Side-chain swaps in a minibinder against a bacterial ferredoxin

Target sequence: MKTYEVKLITPEGEVRLEVGEDEYILDAAFEAGYNLPSMCLQGFCLTCASRLLNGEVDQSDAIRYYPEDKEAGFVLICSAKPRSNLCIKTHQKKEMQNQRDEYGLPYPRG

Starting binder, 69 residues: SLEEMGMQRIIVRAFYERPRGKSFEEGYALLKRDNPEVARMMEELLREMEDERERENLLQSIRMALALQ

Computed backbone of the complex, before any changes:
Amino acid sequence: MKTYEVKLITPEGEVRLEVGEDEYILDAAFEAGYNLPSMCLQGFCLTCASRLLNGEVDQSDAIRYYPEDKEAGFVLICSAKPRSNLCIKTHQKKEMQNQRDEYGLPYPRG
Amino acid sequence: SLEEMGMQRIIVRAFYERPRGKSFEEGYALLKRDNPEVARMMEELLREMEDERERENLLQSIRMALALQ
């Protein structure tokens, strides 16, 4: 199985993970002992929102992921699979919500 | 656990596929009618979850899924 190196930039420091091509990034972080923000696990609540600084992901499993999110560089790590080595800035819920508001796109309150 | 996360993914997705604007009780009734195996999975998971916060997160995720437009 093909794996990629994923670098997470978190408020507590940088983390390096090996993530399989069919594995969600959030799940790999959990396995490595890192509990990142999450709730719905479906790609609609934005709790796991992160910024994709470098690389490519498959976000097709997310229920609510718009082209505007991708263009702005957001990723929902609960439902994103790596397609290259990645650099990701975590804890971006507020920033993604602001982007949704700017484009008039919905997100759940709460 | 990863296993619980997988079950939560299955459960929440099934509620998202229910008609919009339903209360939890209405959505649950439809889930039991249309997907009884998933309804049992949810019932078992809610009983077995030890962490109250995780249980509340699952319930909140279900309510959000039923409310999405």

The site on the ferredoxin has a helical patch (Leu26, Asp27, Phe30, Glu31) and several loops, which supply Tyr24, Met39 through Gln42, Phe44, Asp61, Ile63, Arg64, Cys78 and Pro108. All structures here are predictions, and the binding outcomes are computed from them rather than measured.

The binder's first helix puts Leu2 and Met5 on the helical patch, Arg9 in a salt bridge with target Asp27, and Val12, Arg13 and Tyr16 along the loops. Its fourth helix and tail bring Ser61, Met64, Ala65 and Leu68 to the stretch from target Met39 to Phe44. Swaps are always in the binder, and each variant is compared with the baseline, meaning the best design so far.

After Val12Ile and Arg20Pro, the binder shows a predicted gain in affinity over the starting design. At position 12, valine lies against target Gln42 and Phe44, while the longer isoleucine meets Cys40 and Gln42. Loop residue Arg20 sits near target Arg64, and proline removes that positive charge without making a lasting contact itself. Better packing or less repulsion could account for the gain, and both swaps enter the baseline.

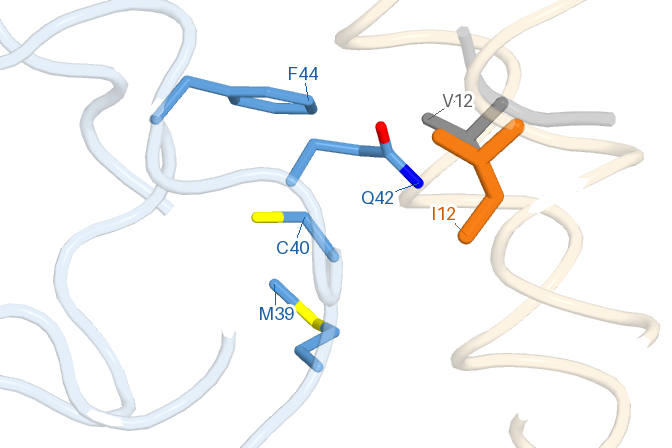
Val12Ile near target Met39, Cys40, Gln42 and Phe44, with the old side chain gray, the new one orange and target residues blue. Only one of the repeated predictions is pictured each time, with dashes for its possible hydrogen bonds; the text goes by what most predictions agree on, which may be fewer bonds.

So here's the deal with the Met5Leu and Leu59Lys variant: it is predicted to bind about the same. Leucine at 5 keeps target Asp27 and Leu41 but falls short of Leu26 and Phe30, which methionine reaches. Position 59, in the fourth helix, has no regular contact either way. A shorter hydrophobic side chain seems tolerable at 5, but the baseline stays.

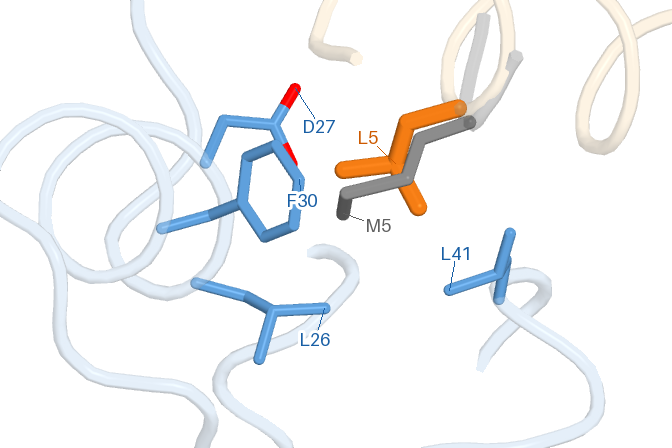
Met5Leu beside target Leu26, Asp27, Phe30 and Leu41.

The Leu2Met and Ser61Ile variant is expected to lose affinity. Methionine at 2 keeps target Asp27 and Phe30 and adds Glu31. Isoleucine at 61 rests on target Met39 and Cys40, but has no hydroxyl to continue serine's hydrogen bond to the Met39 backbone. That makes position 61 the likelier culprit, though the pair can't be separated. Neither is kept.

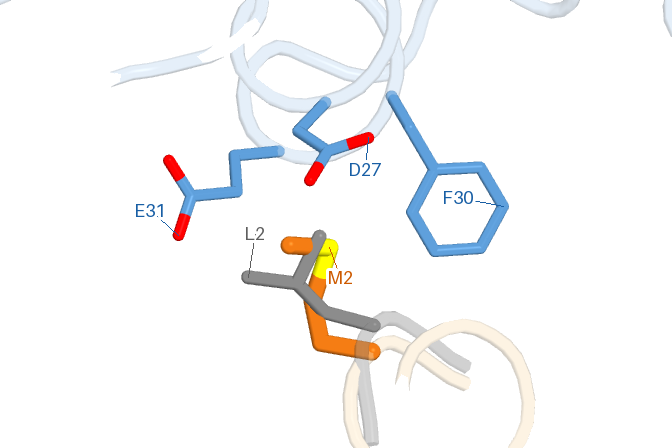
Leu2Met beside target Asp27, Phe30 and Glu31.

If Ser1Tyr is tested, the model says it should come out far behind the baseline. The N-terminal serine only grazes target Phe30, and tyrosine finds no stable contact at all. Serine often caps the start of a helix, so the swap might unsettle the first helix, but the contacts don't explain a loss this large. Ser1 stays.

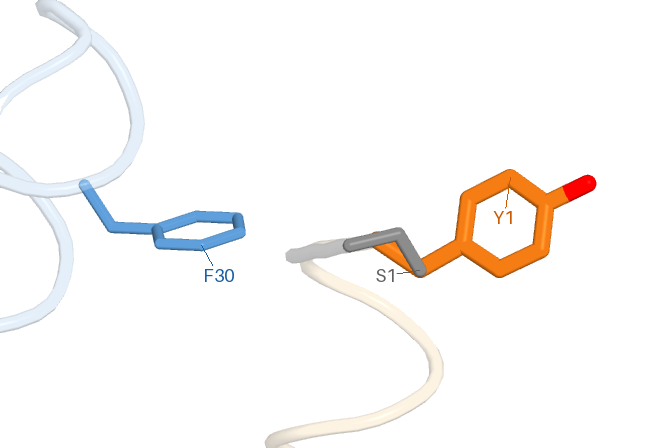
Ser1Tyr near target Phe30.

With Arg13Phe and Ser61Val, the modelled binder appears to bind far less tightly. In the baseline, Arg13 hydrogen-bonds to target Gln42 and the backbone of target Asp61, and lies against Ile63, while binder Ser61 bonds to the Met39 backbone. Neither replacement side chain can make such bonds. The variant has no reliable placement on the target, so there are no new contacts to read, and it is dropped.

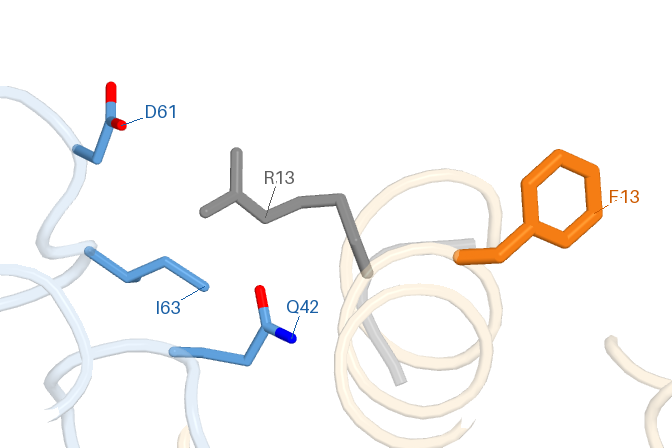
Arg13Phe laid onto the earlier design's pose, with target Gln42, Asp61 and Ile63.

After Met5Tyr, the prediction is a loss in affinity relative to the baseline. Tyrosine still covers target Leu26, Phe30 and Leu41 but gives up Asp27. A rigid ring probably fits this spot less well than a flexible aliphatic chain, since leucine was tolerated with a smaller footprint. Met5 stays.

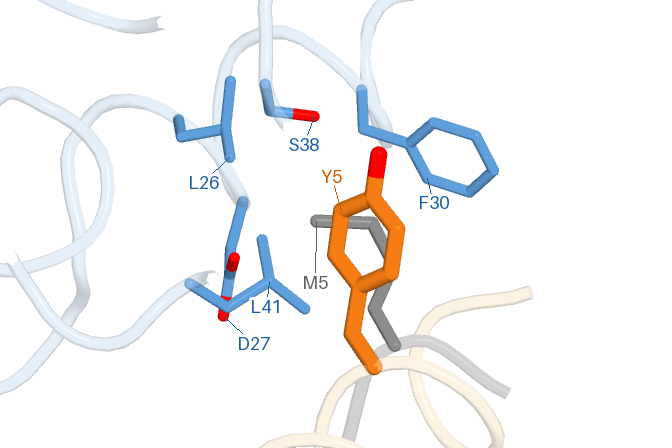
Met5Tyr among target Leu26, Asp27, Phe30, Ser38 and Leu41.

The deal with the Leu2Tyr and Arg13Thr variant is that it binds worse in the model. Tyrosine at 2 trades target Phe30 for Glu31. Threonine at 13 merely brushes target Gln42, and arginine's hydrogen bonds are gone. Binder Tyr16 also loses a hydrogen bond to target Arg64. Threonine is polar but presumably too short for this job, although the lost Phe30 packing could matter too. The baseline is unchanged.

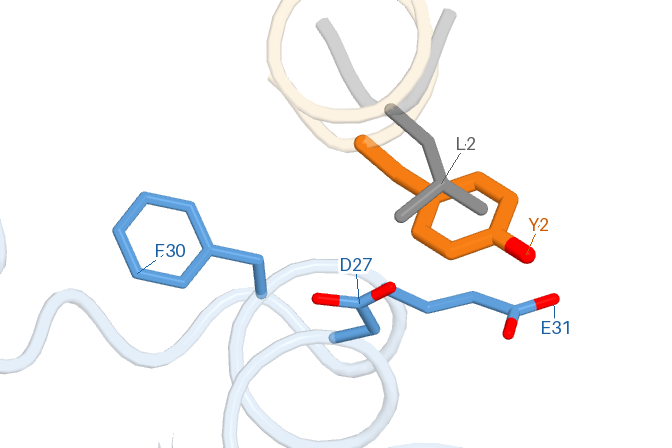
Leu2Tyr beside target Asp27, Phe30 and Glu31.

The Ser61Trp variant is predicted to lose a great deal of affinity. Serine tucks against target Cys40 and bonds to the Met39 backbone, whereas the tryptophan version yields no trustworthy complex. Here the swap stands alone, and together with the isoleucine and valine variants it suggests a tight spot suited to a small polar residue. Ser61 stays.

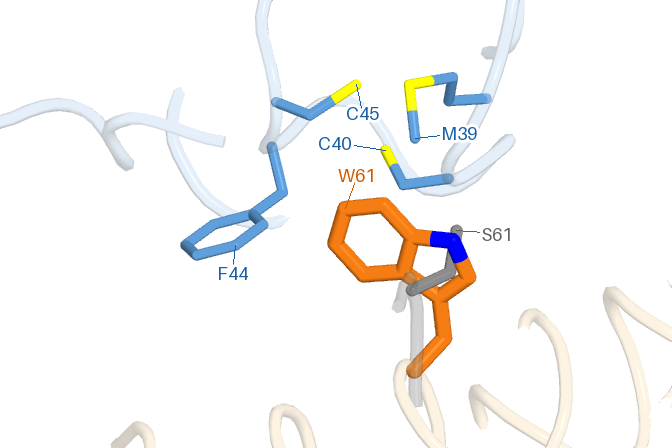
Ser61Trp near target Met39, Cys40, Phe44 and Cys45.

If Ala65Val is tested, it should come out ahead of the baseline, going by the prediction. Both residues sit in the fourth helix against target Phe44. Valine's two extra methyl groups plausibly cover more of the aromatic ring, improving an existing contact without a new partner. Val65 joins the baseline.

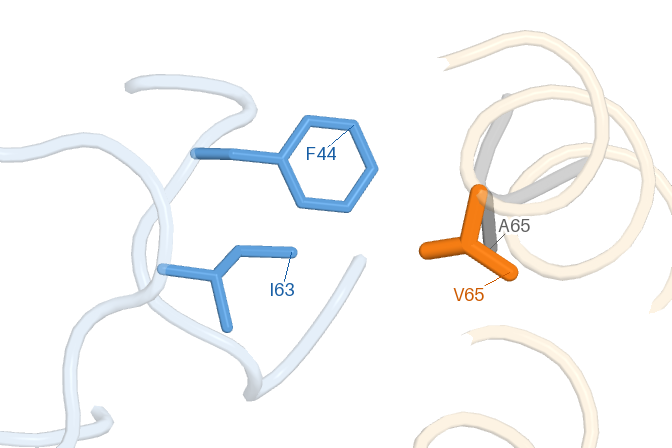
Ala65Val beside target Phe44 and Ile63.

With Gln8Ile, the binder appears to bind about as tightly in the model. Glutamine in this first-helix position only skims target Leu41, and isoleucine settles properly against it. Meanwhile binder Arg13 loses its packing on target Gln42. The added hydrophobic contact brings no net benefit, so Gln8 stays.

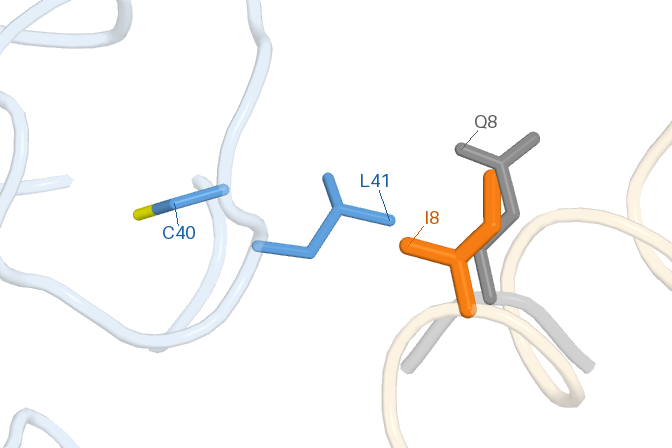
Gln8Ile beside target Cys40 and Leu41.

After Met7Lys and Gln8Ile, the binder shows computed parity with the baseline. Ile8 again meets target Leu41, and position 7 has no persistent contact as methionine or lysine. Since Gln8Ile alone is also level, the lysine looks neutral. Neither swap is carried forward.

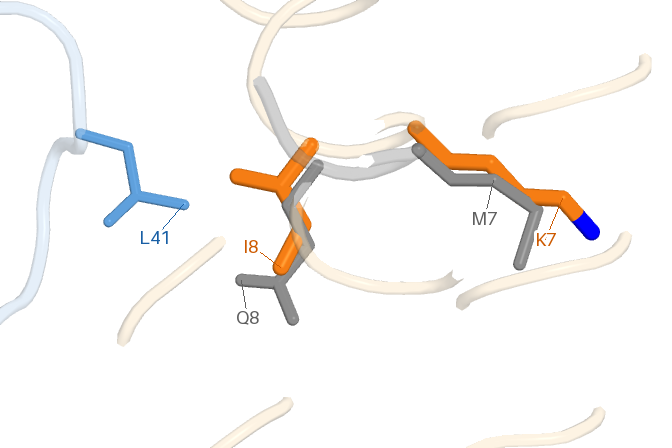
Gln8Ile and Met7Lys, with target Leu41.

Here's the deal with Tyr16Gln and Leu68Glu: the variant is predicted to bind far worse. Glutamine at 16 still touches target Ile63. Glutamate at 68 still touches target Phe44 and even adds a salt bridge to Arg64. The likely trouble is that both hydrophobic target residues now face polar partners, at a cost the salt bridge doesn't cover. Both swaps are dropped.

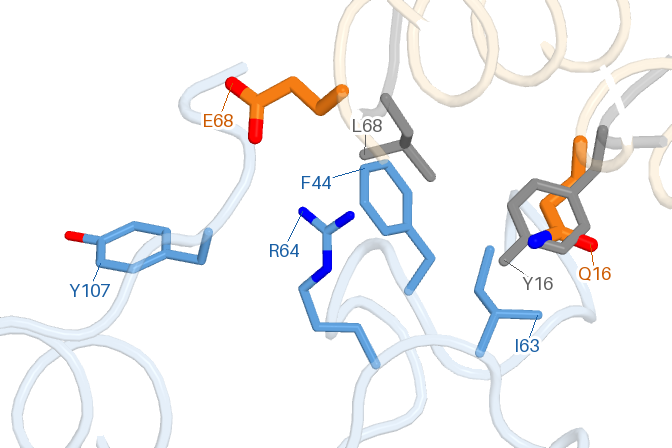
Leu68Glu and Tyr16Gln near target Phe44, Ile63, Arg64 and Tyr107.

The Val65Phe and Leu68Gln variant is expected to lose affinity. Phenylalanine at 65 keeps target Phe44 and extends to Gln42, but glutamine at 68 hardly reaches the Phe44 ring that leucine lies on. Binder Met5 also slips off target Leu41. Either excess bulk at 65 or polarity at 68 could be responsible, and the baseline stays.

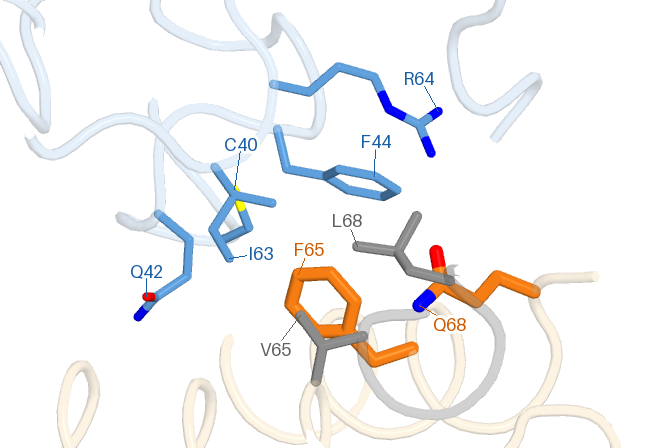
Val65Phe and Leu68Gln near target Cys40, Gln42, Phe44, Ile63 and Arg64.

If Met5Ala and Arg13Met are tested together, the computed result should fall far behind the baseline. Alanine at 5 loses target Phe30 and only grazes Asp27 and Leu41, and binder Leu2 comes off Phe30 too. Methionine at 13 offers length without arginine's hydrogen bonds, and makes only glancing contact with target Gln42 and Ile63. The first helix seems to loosen in two places at once, and neither swap is kept.

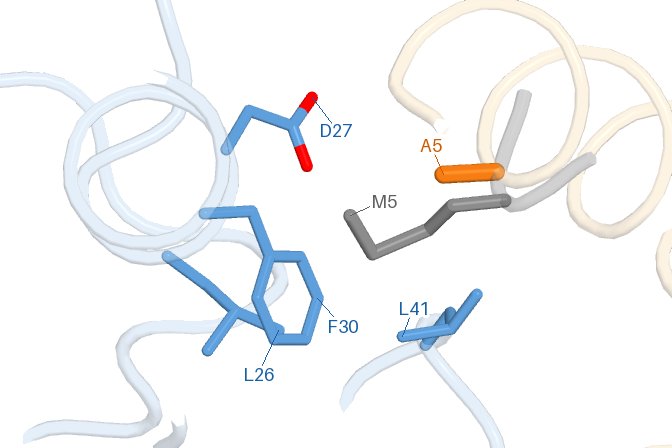
Met5Ala near target Leu26, Asp27, Phe30 and Leu41.

With Arg13Gln and Tyr16Gly, the predicted binding is far weaker, and the model finds no dependable pose. Glutamine can form hydrogen bonds, but may be too short to link target Gln42 and Asp61 as arginine does. Glycine removes the ring that lies on target Ile63 and also tends to destabilize helices. Arg13 and Tyr16 stay.

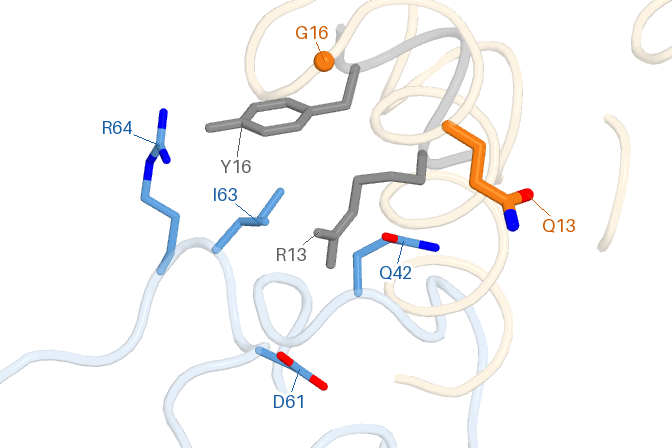
Arg13Gln and Tyr16Gly laid onto the earlier design's pose, with target Gln42, Asp61, Ile63 and Arg64.

After Pro19Tyr and Met64Asp, the binder shows a modelled gain over the baseline. Loop position 19 has no settled contact before or after. At 64, methionine touches target Met39, Phe44 and Pro108, and aspartate keeps only Phe44. Elsewhere, binder Gln8 gains packing on target Leu41, and the backbone of binder Gln69 bonds to target Arg64. These contacts don't clearly explain the gain, and neither swap can be credited alone. Both enter the baseline.

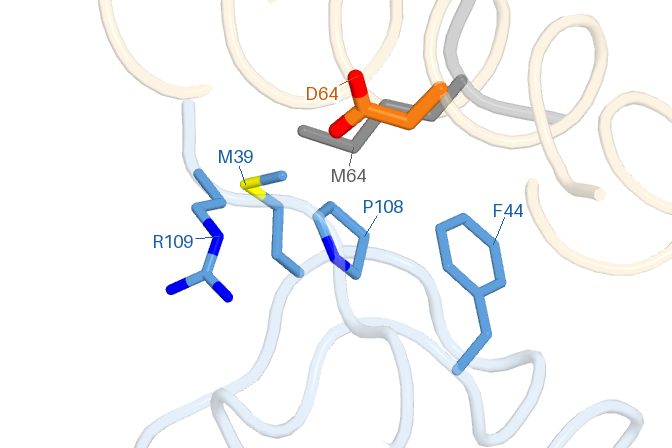
Met64Asp near target Met39, Phe44, Pro108 and Arg109.

So here's the deal with the Tyr16Phe variant: it is predicted to bind far worse. The ring still lies on target Ile63, but the hydrogen bond that tyrosine makes to target Arg64 in this baseline disappears, and binder Leu68 comes off Ile63. Only a hydroxyl has been removed, which suggests it helps hold this end of the interface together. Tyr16 stays.

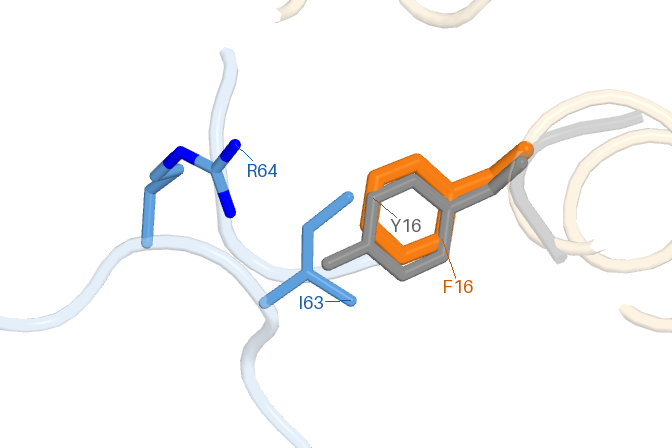
Tyr16Phe beside target Ile63 and Arg64.

The best design overall carries Val12Ile, Pro19Tyr, Arg20Pro, Met64Asp and Ala65Val. It has a confidently modelled interface and is predicted to bind far better than the starting binder.

Final binder: SLEEMGMQRIIIRAFYERYPGKSFEEGYALLKRDNPEVARMMEELLREMEDERERENLLQSIRDVLALQ

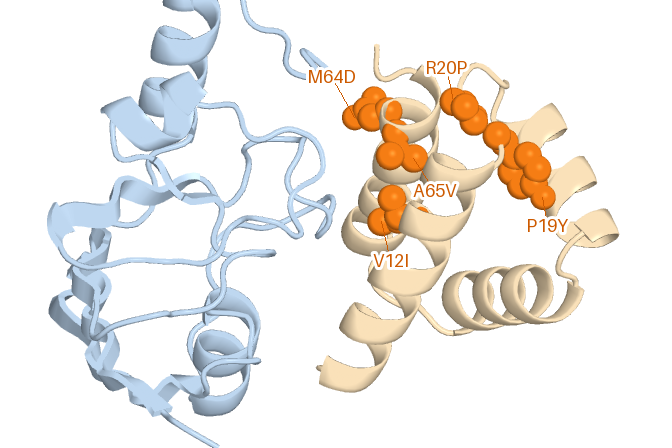
The final complex, with the target pale blue, the binder pale orange and side chains that differ from the start as orange spheres.

For this target, the predictions favor aliphatic side chains at binder positions 2 and 5, against target Phe30 and its neighbors, with methionine or leucine at 5. Arg9 supplies the salt bridge to target Asp27, though it was never varied. Arginine looks best at 13, linking target Gln42 and the Asp61 backbone: every variant replacing it fares worse, although each carries a second swap. Position 16 wants tyrosine, with its ring on target Ile63 and its hydroxyl available to Arg64.

Around target Cys40 and Phe44, the predictions favor a small serine at binder position 61 and medium-sized hydrophobic residues in Ile12, Val65 and Leu68. Ile12 and Pro20 are supported only as a pair, as are Tyr19 and Asp64. They argue against tyrosine at 1 or 5, bulk at 61, phenylalanine at 16 and, less certainly, polar residues at 68. Extra hydrophobic packing at 8 brings no predicted gain.